Researcher: Which surface does this nanobody cover on its target, a bacterial DUF433 domain-containing protein?

The target is MRDKELLERITIDSRVMARKPVIRGTWLTAEYILNLLANGATKEEILEEYKGFTQEDICACILFASKALRKRH

The starting binder is QVQLVETGGGLVQAGGSLRLSCAASGNIDNIKRVGWYRQAPGKQRELVAAITFPGIIDYADSVQGRFTISRDNAKNAVYLQMNSLTPEDTAVYFCNAIKGKGYRLSDIQDYWGQGTQVTVSS

Predicted complex (target, then binder):
């Protein structure tokens, strides 16, 4: 999947958060998903817990964070 | 079926502090997110602080470091501590609650309070 298509899954939605990006169509932030991974959750566990998520949604969160790190430097 | 009541607004001098309260009543099960919005005359309503069920907090850039959102689950209340106030913070402040059973925005309802006026004099 091209980076552009993947990144379209992440948006800022003022109904949910002021600055923090969310997975499109949900109230869950990319940061929240990344924190689950950082605390040891597997992609499989996340997909089971959050019905309707796809592996692409999780990959989008990771790619978004990677791009944000480039912008900081 | 959720009622939100904001209190704590008023007139304060620049540099001062106010604490806003948002009390929720009615059918409050499954409130997933509470946000404080403000609307100044001639401007669009903007989200200034939010707190979600897992405890994720976010602030607008204009209030980061000065405002603190917190939650008291025993009292079904959310607070906004506003420090170092400036005239630019003058607005009507609204509490908004998002209630939902899933994680998708299509499955949520939101509720609004009537607002409380905050006026910061120079």
């Amino acid at each position: 999947m091209r980076d552009k298509e993947l990144l379209e899954r992440i948006t800022i939605d003022s109904r949910v958060m002021a600055r923090k990006p969310v997975i499109r169509g949900t109230w869950l932030t990319a940061e929240y998903i990344l924190n689950l991974l950082a605390n040891g959750a597997t992609k499989e566990e996340i997909l089971e817990e959050y019905k309707g998520f796809t592996q692409e949604d999780i990959c989008a969160c990771i790619l978004f964070a990677s791009k944000a790190l480039r912008k900081r430097h | 079926q959720v009622q939100l009541v904001e209190t704590g607004g008023g007139l304060v001098q620049a540099g001062g502090s106010l604490r806003l309260s948002c009390a929720a009543s009615g059918n409050i099960d499954n409130i997933k997110r509470v946000g404080w919005y403000r609307q100044a005359p001639g401007k669009q309503r903007e989200l200034v602080a939010a707190i979600t069920f897992p405890g994720i907090i976010d602030y607008a850039d204009s209030v980061q470091g000065r405002f603190t959102i917190s939650r008291d689950n025993a009292k079904n209340a959310v607070y906004l501590q506003m420090n170092s106030l400036t005239p630019e913070d003058t607005a009507v402040y609204f509490c908004n609650a998002i209630k939902g059973k899933g994680y998708r925005l299509s499955d949520i309802q939101d509720y609004w309070g009537q607002g409380t006026q905050v006026t910061v004099s120079s």

Modeller: Mostly loops, around target Arg15 to Lys20 and Gly25 to Leu28, along with Tyr50 and the helical Tyr32. All structures and outcomes here are computed, not measured. Numbering is sequential along each chain, not by an antibody scheme.

Researcher: The first round makes Lys32Arg in the binder's CDR1. Which way does affinity shift?

Modeller: Downward, by prediction. Lys32 lies against target Trp27, but with arginine no reliable binding arrangement emerges. Both side chains are long and positive, and the contacts don't explain the drop.

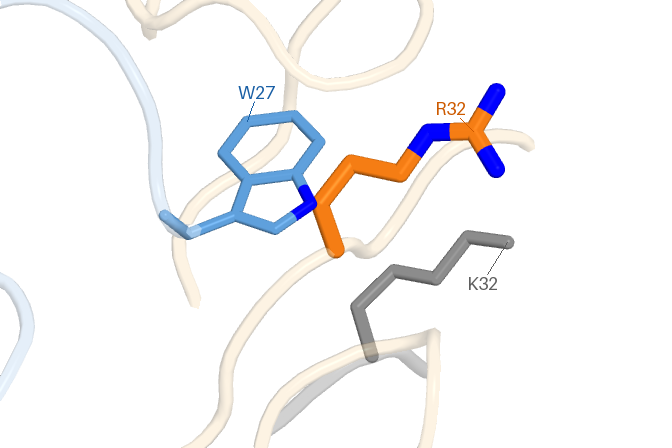
Lys32Arg beside target Trp27, with the old side chain gray, the new one orange and target residues blue. In every panel, a dashed line is a polar contact in that particular model; the text goes by what most predictions agree on, which may be fewer bonds.

Researcher: Is Arg33Trp, also in CDR1, a stronger or weaker binder than the running best?

Modeller: Predicted to be weaker. Arg33 hydrogen-bonds to the backbone of target Arg15 and Val16, while the variant has no dependable placement. A rigid indole probably cannot replace arginine's reach and multiple donors.

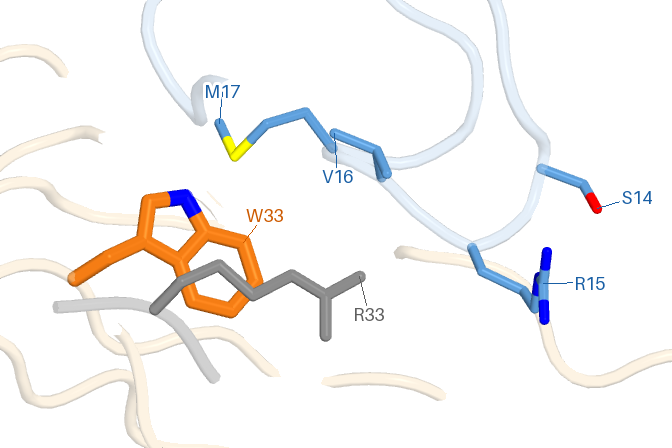
Arg33Trp with target Ser14, Arg15, Val16 and Met17.

Researcher: Do Thr52Asn and Tyr59Phe in CDR2, with Gly102Ser in CDR3, strengthen the hold?

Modeller: No, predicted binding weakens and the arrangement becomes uncertain. Originally Thr52 touches target Met17, Tyr59 grazes Ala18 and Arg19, and the Gly102 backbone hydrogen-bonds to Trp27. No single substitution can be blamed.

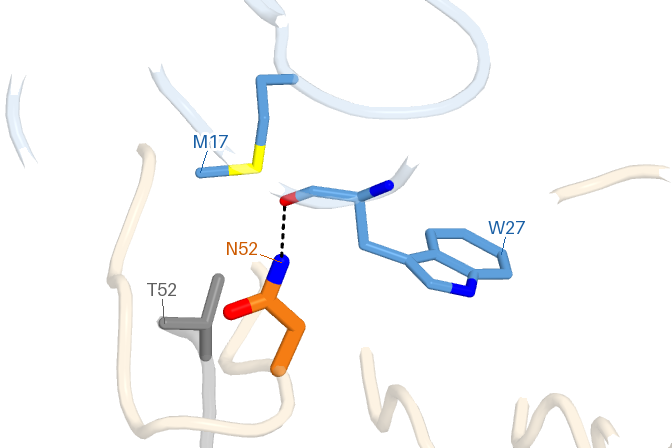
Thr52Asn with target Met17 and Trp27.

Researcher: Which way does Ile98Trp, in CDR3, move affinity?

Modeller: Upward, as modelled. Ile98 only brushes target Arg15, whereas tryptophan rests against Val16 and Trp27. Its broad ring plausibly covers hydrophobic surface that isoleucine cannot reach, although binder Arg33 loses some contact. Trp98 joins the running best.

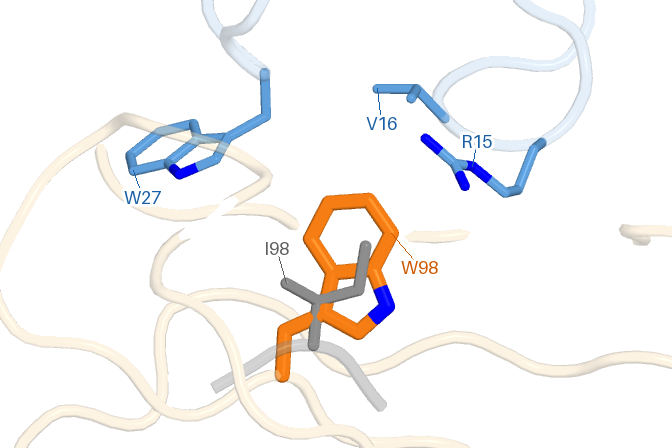
Ile98Trp with target Arg15, Val16 and Trp27.

Researcher: Is Trp98Gln stronger or weaker than that design?

Modeller: Weaker, the prediction says. Glutamine hydrogen-bonds to target Trp27 but gives up the ring's packing against Val16 and Trp27. The polar contact seems a poor trade, so Trp98 stays.

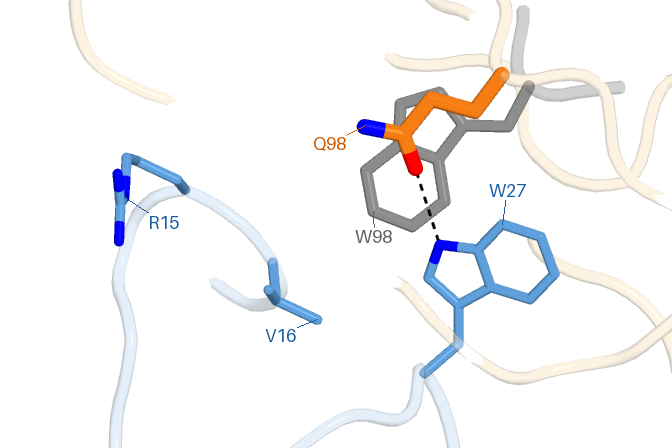
Trp98Gln with target Arg15, Val16 and Trp27.

Researcher: Do Ile57Thr and Tyr59Val, in CDR2, tighten binding?

Modeller: Yes, they are expected to. Position 57 keeps its backbone hydrogen bond to target Lys20, and 59 goes from grazing Ala18 to making a backbone hydrogen bond with Arg19. Binder Arg33 also regains its bond to target Arg15. The loop may sit better, though this round cannot apportion credit. Both carry forward.

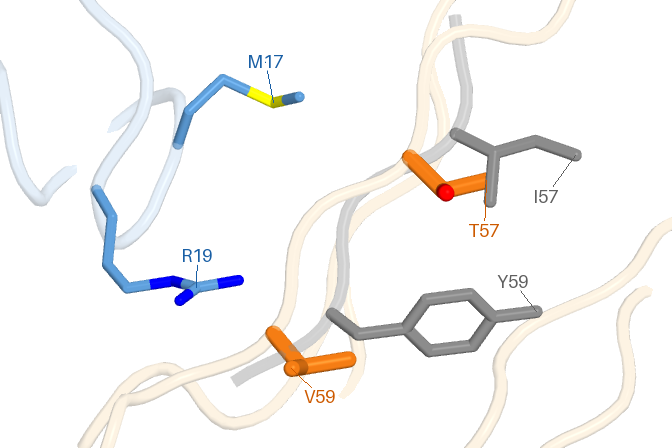
Ile57Thr and Tyr59Val with target Met17 and Arg19.

Researcher: Where do Pro54Ala, Ile56Val and Asp58Gln, all in CDR2, take affinity?

Modeller: Sharply downward in the prediction, with no trustworthy complex. Pro54 and Ile56 normally touch target Tyr32. Asp58 hydrogen-bonds to the backbone of target Ala18, Arg19 and Lys20 and forms a salt bridge with Arg19. Losing its charge is a plausible cause, but is not isolated.

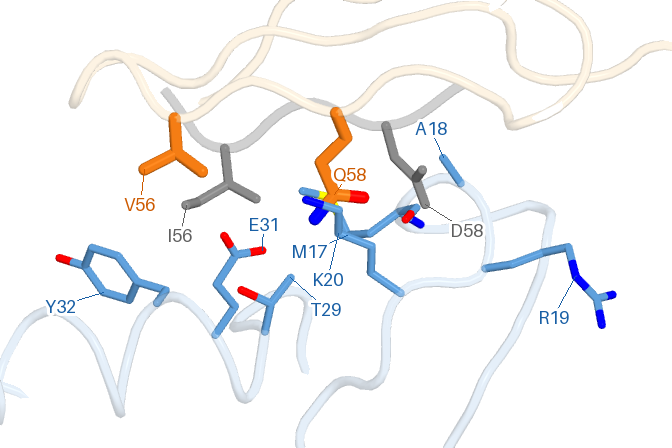
Asp58Gln and Ile56Val with target Met17 to Lys20, Thr29, Glu31 and Tyr32.

Researcher: On the present running best, is Lys32Arg stronger or weaker?

Modeller: Neither; it is predicted to be about on par and is not kept. Arginine lies against target Trp27 as lysine does, while binder Thr52 loses touch with target Met17. The contrast with the first round suggests that its effect depends on the surrounding design.

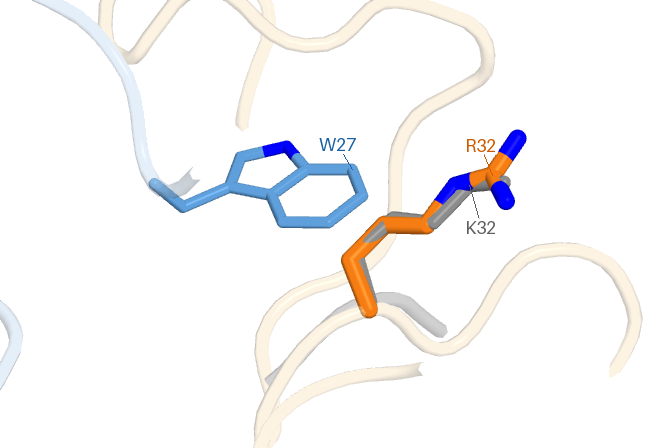
Lys32Arg beside target Trp27.

Researcher: Does Lys32Arg with Asp58Thr and, in CDR3, Ile108Trp strengthen the hold?

Modeller: No, computed binding is far weaker, and the binder cannot be placed reliably. Lys32 and Ile108 both touch target Trp27 beforehand. Since Arg32 alone is tolerated here, suspicion falls on the lost Asp58 carboxylate or crowding by Trp108.

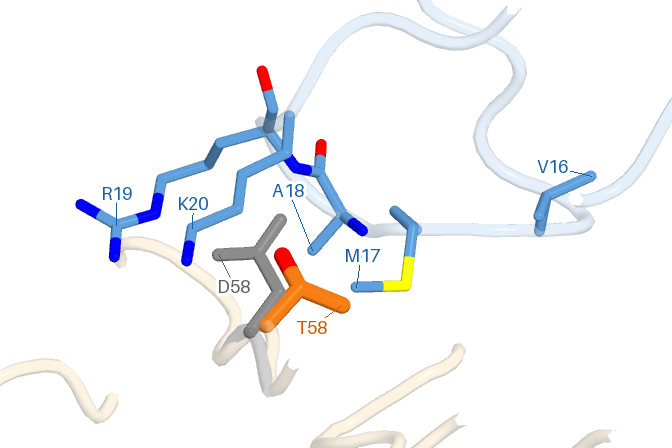
Asp58Thr, laid onto the earlier design's pose, with target Val16 to Lys20.

Researcher: Which way does affinity go with Ile56Gly and Trp98Arg?

Modeller: Far downward, as predicted, and the binder sits differently. Position 56 leaves target Glu31 and Tyr32 for a backbone hydrogen bond with Lys51. Arg98 makes no lasting contact, where tryptophan covers target Arg15, Val16 and Trp27. Removing both hydrophobic side chains probably undermines the original fit.

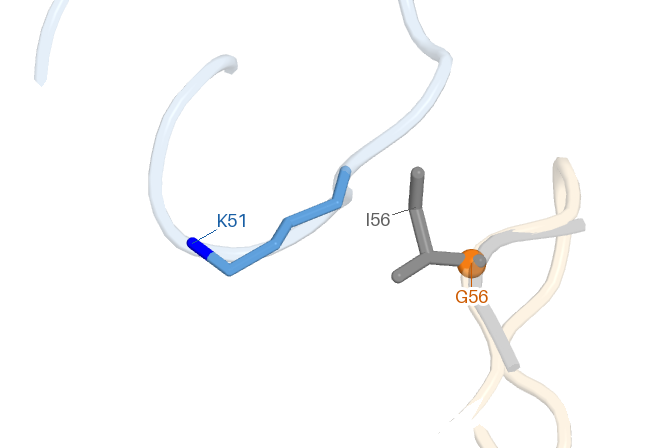
Ile56Gly with target Lys51, the old binder laid onto the new pose.

Researcher: Is Val59Tyr, restoring the original residue, stronger or weaker?

Modeller: Neither, with predicted affinity about level. Both residues hydrogen-bond to target Arg19 through their backbone, so the side chain seems to matter little. That points to Thr57 as the likelier source of the earlier gain. Val59 stays.

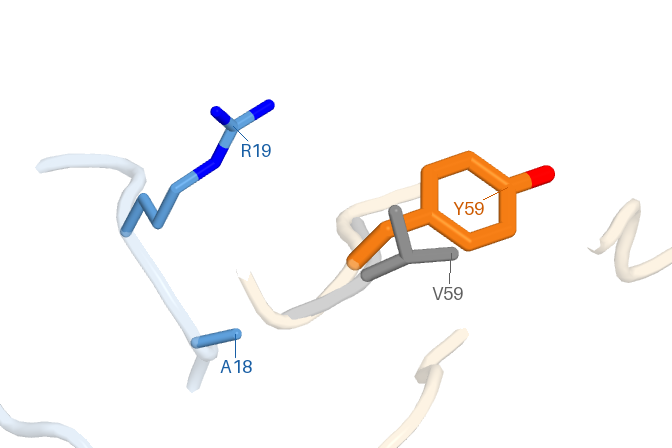
Val59Tyr with target Ala18 and Arg19.

Researcher: Does Pro54Asp strengthen binding?

Modeller: No, modelled binding stays roughly where it is. Aspartate touches target Tyr32 just as proline does, and the binder's Phe53 now reaches that tyrosine too. Proline's ring appears dispensable, but the running best is unchanged.

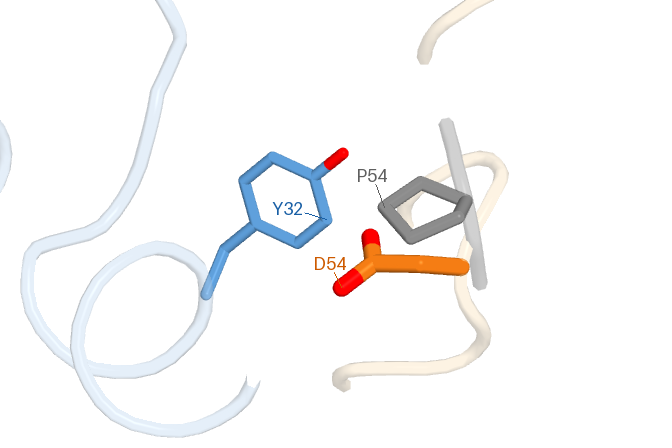
Pro54Asp beside target Tyr32.

Researcher: What direction do you expect for Asp58His with Gly102Met?

Modeller: Steeply downward, with no credible arrangement predicted. Histidine lacks the negative charge that Asp58 offers target Arg19, and methionine adds bulk where the Gly102 backbone bonds to target Trp27. Either could be responsible.

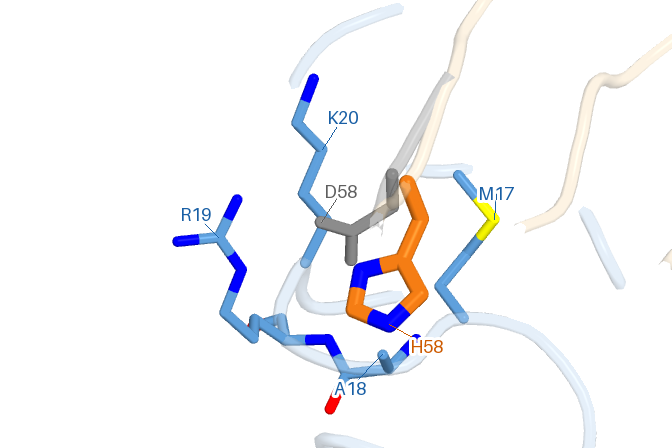
Asp58His, laid onto the earlier design's pose, with target Met17 to Lys20.

Researcher: Is Leu105Ser, in CDR3, stronger or weaker than the running best?

Modeller: Weaker, by prediction. Leucine nestles against target Val16, Gly25, Thr26 and Trp27. Serine keeps the backbone hydrogen bond with Gly25 and adds a bond to the Thr26 backbone, but loses the packing. As at position 98, hydrophobic coverage seems worth more than an extra polar contact.

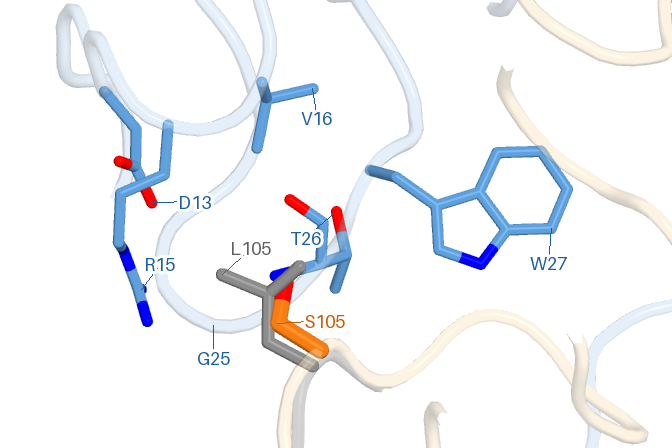
Leu105Ser with target Asp13, Arg15, Val16 and Gly25 to Trp27.

Researcher: Do Phe53Gly and Ile56Phe, in CDR2, improve the hold?

Modeller: No, binding is expected to weaken. The binder's Phe53 only skims target Trp27, and glycine makes no stable contact. Phe56 keeps target Glu31 and Tyr32 and also reaches Asn35, so the contacts don't readily explain the loss. Glycine might loosen the loop, or the larger ring might fit awkwardly.

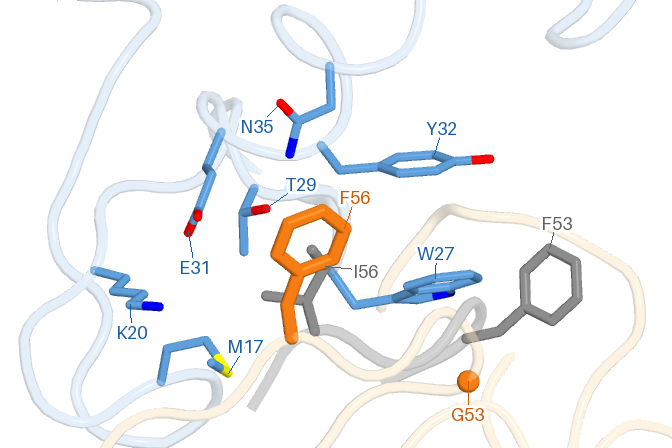
Ile56Phe and Phe53Gly with target residues including Trp27, Glu31, Tyr32 and Asn35.

Researcher: How does affinity shift with Thr52Asn and Ile56Leu?

Modeller: Strongly downward in the prediction, leaving the placement unresolved. Thr52 normally meets target Met17, and Ile56 meets Glu31 and Tyr32. Both substitutions remove a beta-branched side chain, which may help shape CDR2. Thr52Asn has now appeared in two weaker variants, though never alone.

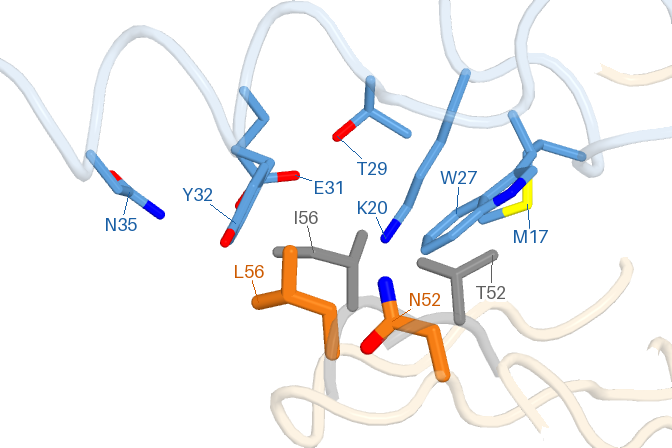
Ile56Leu and Thr52Asn with target residues including Met17, Glu31 and Tyr32.

Researcher: Is Asp58Glu stronger or weaker?

Modeller: Predicted to be much weaker, with no convincing complex. Glutamate keeps the charge but is one methylene longer. Aspartate's short reach probably sets its carboxylate against the target's Ala18 to Lys20 backbone while still pairing with Arg19. That would also fit the losses in variants carrying glutamine, threonine or histidine here.

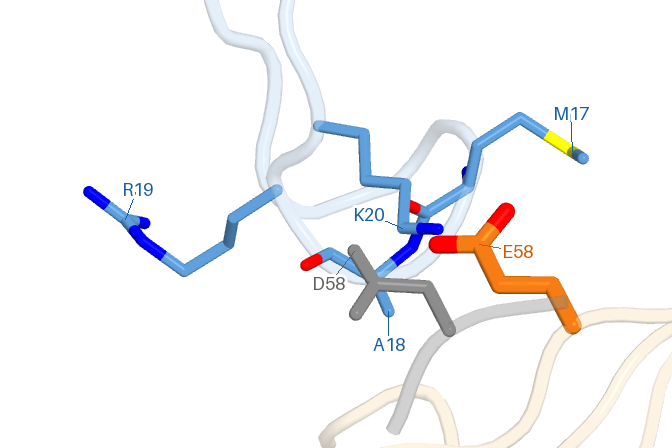
Asp58Glu with target Met17 to Lys20.

Researcher: Does Lys32Arg with Tyr103Ile and Ile108Ala, both in CDR3, strengthen binding?

Modeller: Yes, predicted binding strengthens, and all three are kept. Arg32 and Ala108 still touch target Trp27. Ile103 retains the backbone pairing with Trp27 and contact with target Thr26, Leu28, Tyr50 and Phe53, but loses tyrosine's packing against Trp27 and its bonds to the Lys51 and Phe53 backbone. Binder Ala50 and Ile56 gain contact with target Met17, while Trp98 leaves Val16. Smaller CDR3 side chains may let the binder settle closer, but no substitution can be credited alone.

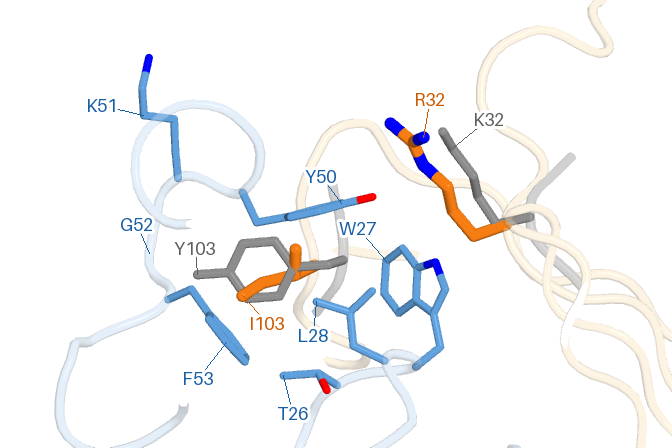
Tyr103Ile and Lys32Arg with target Thr26 to Leu28 and Tyr50 to Phe53.

Researcher: Which design is best overall?

Modeller: That one, carrying Lys32Arg, Ile57Thr, Tyr59Val, Ile98Trp, Tyr103Ile and Ile108Ala. It is predicted to bind far better than the start, with a confidently modelled interface.

Its sequence is QVQLVETGGGLVQAGGSLRLSCAASGNIDNIRRVGWYRQAPGKQRELVAAITFPGITDVADSVQGRFTISRDNAKNAVYLQMNSLTPEDTAVYFCNAWKGKGIRLSDAQDYWGQGTQVTVSS

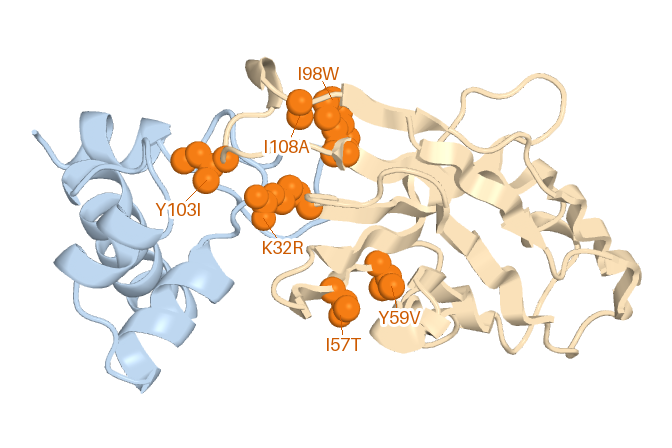
The final complex, with the target pale blue, the binder pale orange and side chains that differ from the start as orange spheres.

Researcher: What does this target want from a binder?

Modeller: The predictions favor precise polar contacts along the target's Arg15 to Lys20 loop. Binder position 58 needs aspartate, and even glutamate fares badly. Arg33 supplies hydrogen bonds to the target backbone, as do the backbone bonds from position 57 to Lys20, while binder Val59 and Asp61 engage target Arg19. Threonine is favored at 57, whereas 54 and 59 tolerate the alternatives tried singly.

Around target Val16 and Trp27, they favor leucine at binder position 105 and tryptophan at 98, although in the final design that tryptophan's contact is a hydrogen bond to the target's Arg15 backbone. Position 103 pairs its backbone with target Trp27 and offers a hydrophobic side chain to Leu28 and Tyr50, with isoleucine favored in company with binder Arg32 and Ala108.

They argue against replacing binder Asp58 or Arg33, and against trading the bulk at 98 or 105 for a polar contact. Binder Thr52, Ile56 and Gly102 are also safest retained, though the evidence there comes only from combined substitutions.